Q: What surface of the target does this binder cover?

A: The target is the ancillary SecYEG translocon subunit from Piscirickettsiaceae. The 93-residue minibinder covers a mostly helical surface, where aromatic and aliphatic side chains lie among polar and charged ones.

Q: Here is the target sequence: MSRYETDEEQVAALKSWWKKNGTQLLSGILVIVLAWTGWTYWSNAKLAEAMNASAVFEVMQSKQQQGALGDVLRDGLKLMEEQPSSPYSSGVALMIAKHYFEEGNMDKAVENYNWVVEHAPGQAIQFIAQLRLVELYIQKKEFGAAQTTLNTVATDSLSPIEKGSFDFQSAELALAEGEVDQAKTAFQKVLDNNDAPQGLHNLARLKLDDLAG

And here is the starting binder: SYMEQLEEVAKQLKDLGSPDAKELAEKIEQVIEEAKKQGGEDALKLHEELAEELIKLAKEYIAVDGSDDEKKKAQLVAKIKAQAAALKIALQQ

The two are predicted to dock like this:
Amino acid sequence: MSRYETDEEQVAALKSWWKKNGTQLLSGILVIVLAWTGWTYWSNAKLAEAMNASAVFEVMQSKQQQGALGDVLRDGLKLMEEQPSSPYSSGVALMIAKHYFEEGNMDKAVENYNWVVEHAPGQAIQFIAQLRLVELYIQKKEFGAAQTTLNTVATDSLSPIEKGSFDFQSAELALAEGEVDQAKTAFQKVLDNNDAPQGLHNLARLKLDDLAG
Amino acid sequence: SYMEQLEEVAKQLKDLGSPDAKELAEKIEQVIEEAKKQGGEDALKLHEELAEELIKLAKEYIAVDGSDDEKKKAQLVAKIKAQAAALKIALQQ
């Protein structure tokens, strides 16, 4: 009698608890499952985008090595449009810019380097494109555009090595404009930069020697 | 030196033996070969931030290779491949 009554009281309490709390418990579990499923789907979609961008980049790099990058420019431009913040899109844009430069199409080279400046995911890649733009604008004798490009560089954020490259291009622009004293000052900044690579030091010294003689 | 660090992480990745680790090692070896063409350690120093980030990410992958977090490992694989590609392209500029 007492054990049976205790068992019935335990079953009744469980049944009452379930009636009272079961919907909330099941609803809570459902919310957790939906949140987990949504998070997993979003994470997988981001990984799939990276895999797709990697695949396009690999094909383009293979074609570049064959001298046939021109065959896949559309694929690269599509990736740039679909995933503008992907580092693969910046890499592809740099490849396309170099391709156009080597073909003598400086206008399309500039266009793609500008695309990198606008979309690069980090300053290091952006800075590469900015320096190539300065070089191209100097070749085109568009010195105002070259100076504007240099002015967009966040010089406070440059590493000591990057400052060396910046000063060297500033010197090249000054030299191209006939501003010999400005060029000498900028080349000397490269030499005074103990962290700049030895190759850049050697070039700056050669430039200064040429300007002296 | 960045060259020595890249060579070391590539060797460590090969020693892990998984397909992903072998692929990462191959991508890093491609960076090493491109750097050798472009001036070796001096070329890598010109792109110091990209080189340091690649080395950092490779070390992170090596540290977590034994873990059960397959999604984190896959995300690191994607990041390392992207970083290696960026550095390789920068060296070619």

How much is measured?

A: Nothing: structures and outcomes alike are computed, and no experiment confirms binding. Each variant is compared with the incumbent, the best design so far.

Q: What does A to M at position 85 of the binder do?

A: A85, in the binder's fifth helix, rests against target F57 and Y88. Predicted binding is far weaker with methionine. The variant has no reliable placement, so crowding by the longer side chain is only a guess.

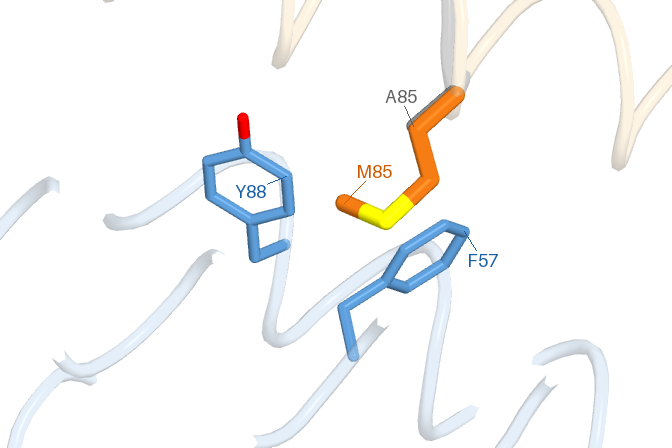
A to M at position 85, overlaid on the earlier design's pose, with the old side chain gray, the new one orange, and target F57 and Y88 blue. Only one of the repeated predictions is pictured each time, with dashes for its possible hydrogen bonds; a bond that most other predictions lack is treated as absent in the text.

Q: And K to S at position 71?

A: K71, in the same helix, touches target S43. The prediction is about unchanged. Serine holds no lasting contact, suggesting that the lysine's contributes little.

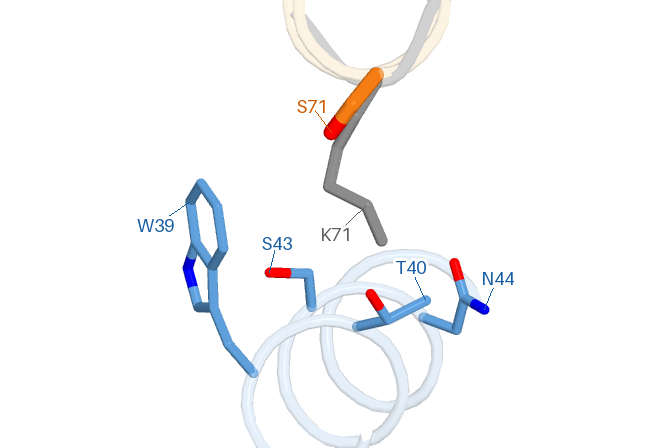
K to S at position 71, near target S43 and N44.

Q: What about Q to F at position 93?

A: The binder's terminal Q93 hydrogen-bonds to target Y113 and lies against I128. This variant falls far behind in the prediction, with no dependable bound arrangement. Phenylalanine cannot supply that hydrogen bond, which may be why.

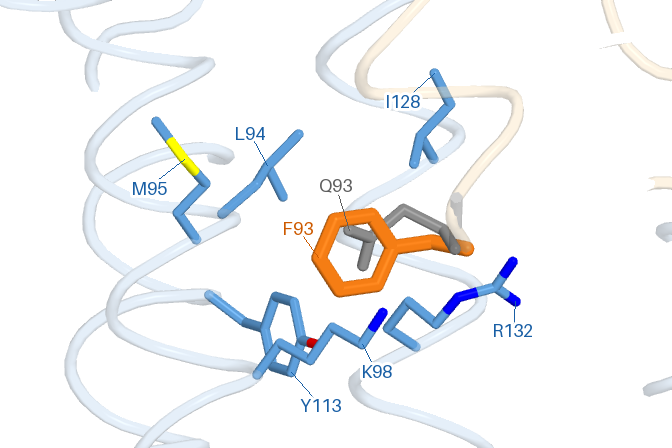
Q to F at position 93, near target Y113 and I128.

Q: How does I to V at position 89 fare?

A: I89, in the fifth helix, sits among target F57, G91, L94 and M95. Valine outperforms it by a wide margin in silico, making this the incumbent. It keeps all four neighbors. Binder E48 trades target I161 for a hydrogen bond to S159, binder L50 gains target I125, and binder K71 leaves target S43. One carbon fewer may let the helix settle better.

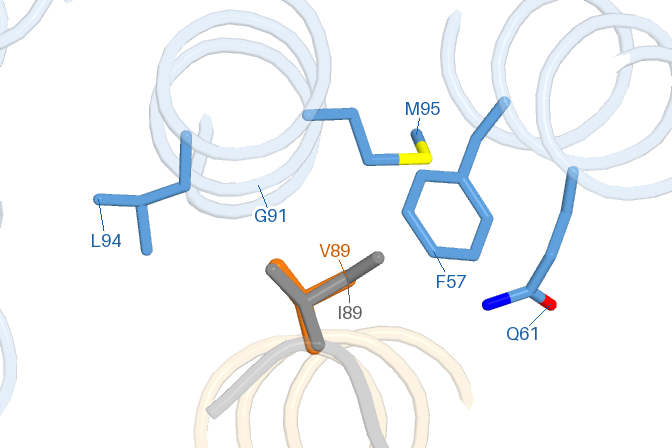
I to V at position 89, among target F57, G91, L94 and M95.

Q: What follows from H to M at position 47?

A: H47, in a binder loop, touches target I128. Predicted binding is weaker. Methionine still reaches I128, but binder E48 loses its hydrogen bond to target S159, so histidine may help position the adjoining residues.

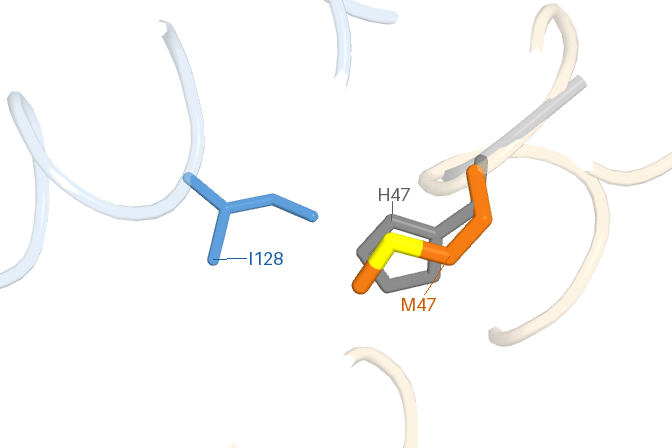
H to M at position 47, beside target I128.

Q: And L to A at position 46?

A: L46, in the third helix, leans on target P197. The variant underperforms in silico. Alanine only grazes target I161 and P197, while binder E48 swaps its S159 bond for contact with I161. Reduced nonpolar contact probably matters in this incumbent.

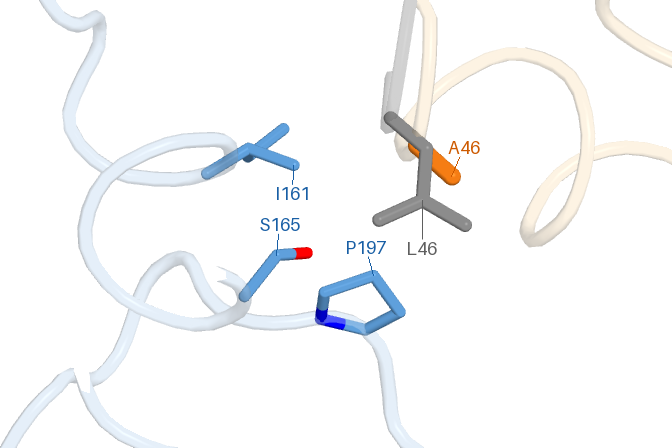
L to A at position 46, near target I161 and P197.

Q: What about E to K at position 49?

A: E49, in the fourth helix, touches target A124 and lies near target E162, another negative charge. Predicted binding is far stronger, and the variant becomes the incumbent. Lysine keeps A124, forms a salt bridge with E162, and hydrogen-bonds to target Q123 and the S157 backbone. Binder E48 also regains target I161. Turning repulsion into attraction is the likely cause.

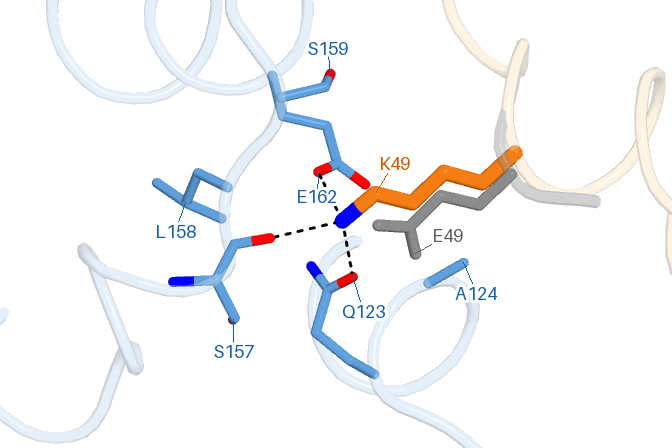
E to K at position 49, near target Q123, S157 and E162.

Q: What does K to R at position 45 do?

A: K45, in the third helix, just brushes target I161. The two designs come out level in the prediction, so lysine stays. Arginine lies against I161 and hydrogen-bonds to the target's D195 backbone; why that brings no gain is unclear.

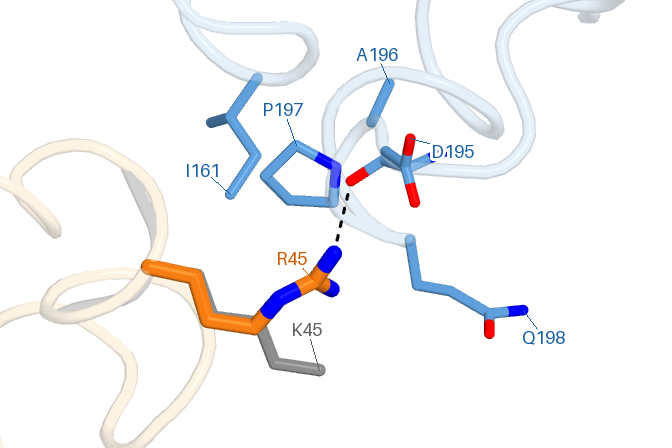
K to R at position 45, near target I161 and D195.

Q: And L to A at position 46, on this incumbent?

A: L46 still rests on target P197. This time the prediction hardly moves, and leucine is retained. Alanine again skims I161 and P197, while binder D42 and K49 lose packing against target P197 and A124, respectively. Perhaps the salt bridge from K49 makes the leucine less necessary.

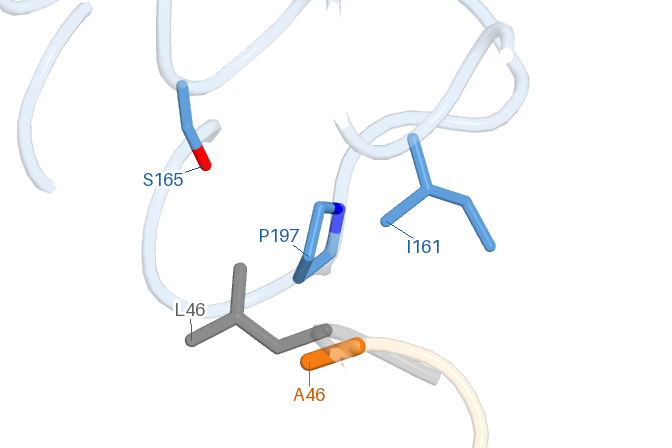
L to A at position 46, with target I161, S165 and P197.

Q: How about A to F at position 90?

A: A90, in the fifth helix, scarcely reaches target I128. The variant underperforms badly in silico. The ring meets target L94, I125 and I128, but binder L50 loses target A124 and binder Q93 loses I128. Its bulk seems to dislodge its neighbors.

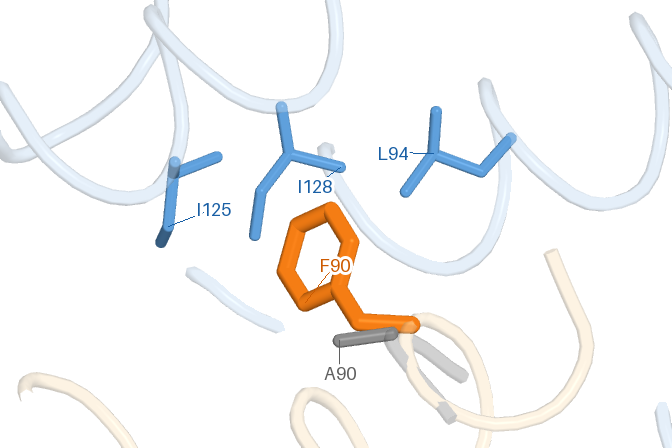
A to F at position 90, against target L94, I125 and I128.

Q: What does A to M at position 85 do now?

A: A85 still contacts target F57 and Y88. Predicted binding is about the same, so alanine stays. Methionine keeps both contacts and adds target P87. The binder now carries V89 and K49, and either or both may account for the tolerance.

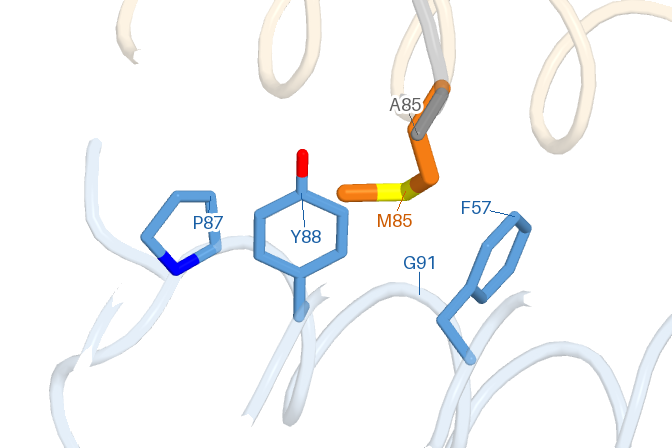
A to M at position 85, near target F57, P87 and Y88.

Q: And A to L at position 86?

A: A86, next along the helix, has only a glancing contact with target I125. Leucine comes out ahead in the prediction and joins the incumbent. It reaches both P87 and I125 on the target, plausibly filling a nonpolar gap.

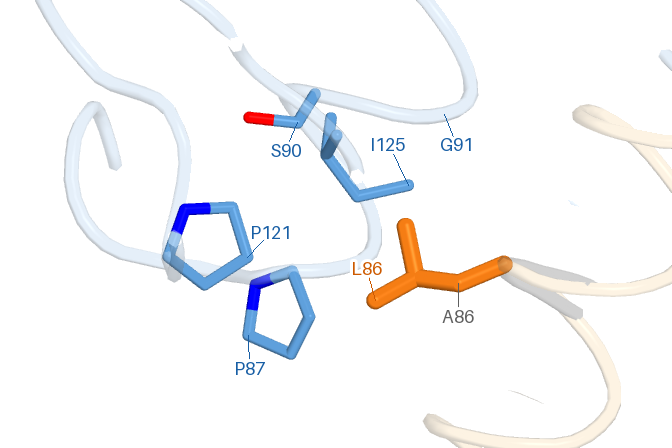
A to L at position 86, near target P87 and I125.

Q: What about E to D at position 48?

A: E48, in the fourth helix, hydrogen-bonds to target S159 and touches I161. The result is a tie in silico, and glutamate remains. Aspartate keeps both contacts but sits near the like-charged target E162. New contacts, from binder K49 to target S159 and binder Q93 to the target's L94 backbone, may offset that.

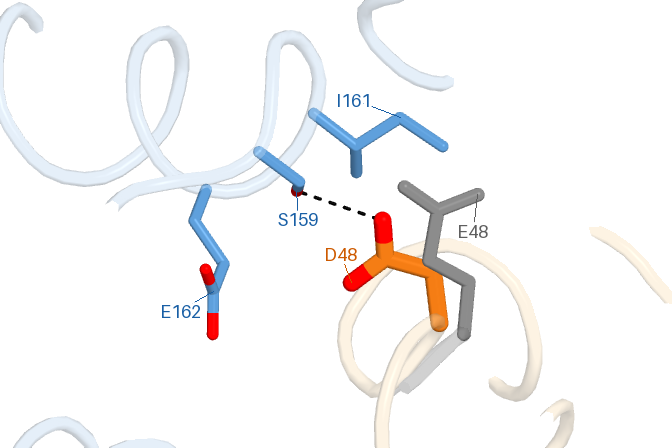
E to D at position 48, near target S159, I161 and E162.

Q: How does V to F at position 89 fare?

A: V89 nestles among target F57, G91, L94 and M95. With phenylalanine, predicted binding is much weaker. The ring retains only F57 and M95, and binder K88 and Q92 lose their hydrogen bonds to target Q61, although binder K71 gains one to target N44. Since isoleucine also trails valine, space here appears tight.

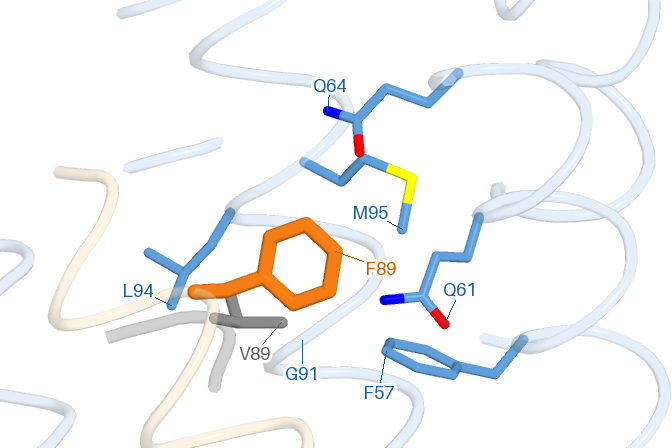
V to F at position 89, near target F57, Q61 and M95.

Q: And Q to E at position 38?

A: Q38, in the second helix, has no consistent contact with the target. The substitution makes no clear predicted difference and is not kept. Glutamate finds no partner either, presumably because it lies outside the interface.

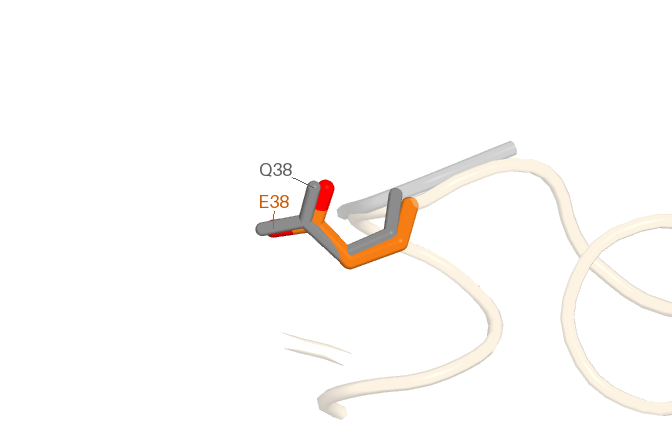
Q to E at position 38, with no target residue near enough to draw.

Q: What does K to I at position 88 do?

A: K88, in the fifth helix, touches and hydrogen-bonds to target Q61. The variant roughly matches the incumbent in silico, without replacing it. Isoleucine hardly reaches Q61, and binder Q92 loses its bond there too, while binder Q93 gains one to the target's L94 backbone. The Q61 bonds therefore look dispensable.

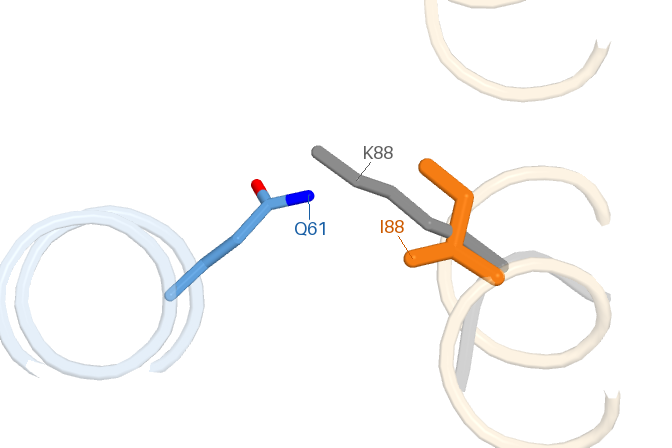
K to I at position 88, beside target Q61.

Q: What about D to T at position 42?

A: D42, in the third helix, contacts target P197 and hydrogen-bonds to the G199 backbone. Predicted binding holds about steady, and the incumbent stands. Threonine makes no stable contact, binder E48 loses its bond to target S159, and binder Q93 loses target L94 and Y113. The contacts do not explain why this costs so little.

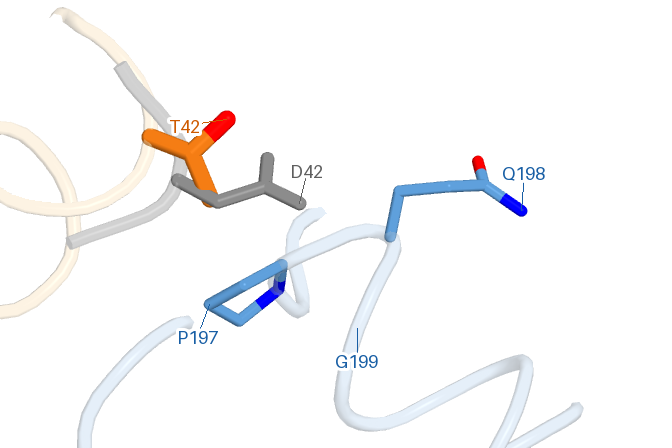
D to T at position 42, near target P197 and G199.

Q: Which design is best overall?

A: The one combining I to V at position 89, E to K at position 49 and A to L at position 86. It comes out far ahead of the start in the prediction, with a confidently modelled interface.

Its sequence is: SYMEQLEEVAKQLKDLGSPDAKELAEKIEQVIEEAKKQGGEDALKLHEKLAEELIKLAKEYIAVDGSDDEKKKAQLVAKIKAQAALLKVALQQ

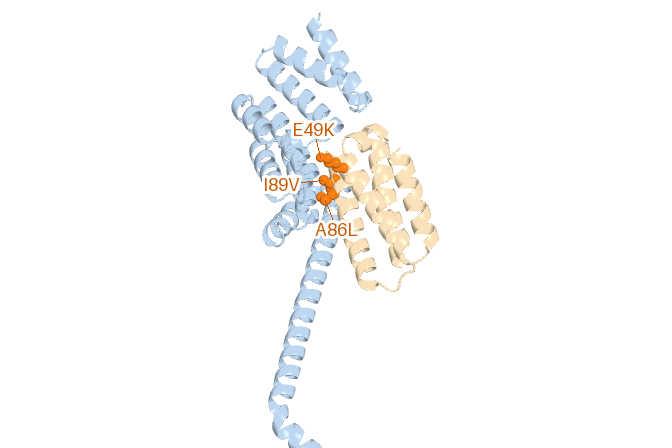
The whole final complex, with the target pale blue, the binder pale orange, and side chains that differ from the start as orange spheres.

Q: What does this target want from a binder?

A: The predictions favor closely sized nonpolar side chains along the binder's fifth helix: valine at 89 against target F57, G91, L94 and M95, leucine at 86 against target P87 and I125, and a small residue at 90. Alanine suffices at 85. They also favor lysine at 49, opposite target E162, and keeping glutamine at 93 and histidine at 47, both beside target I128.

They disfavor phenylalanine at binder positions 89, 90 and 93, glutamate at 49 and methionine at 47. Methionine at 85 and alanine at 46 are tolerated in one background and costly in another. The substitutions tried at 38, 42, 45, 48, 71 and 88 matter little, so those positions appear to offer more freedom.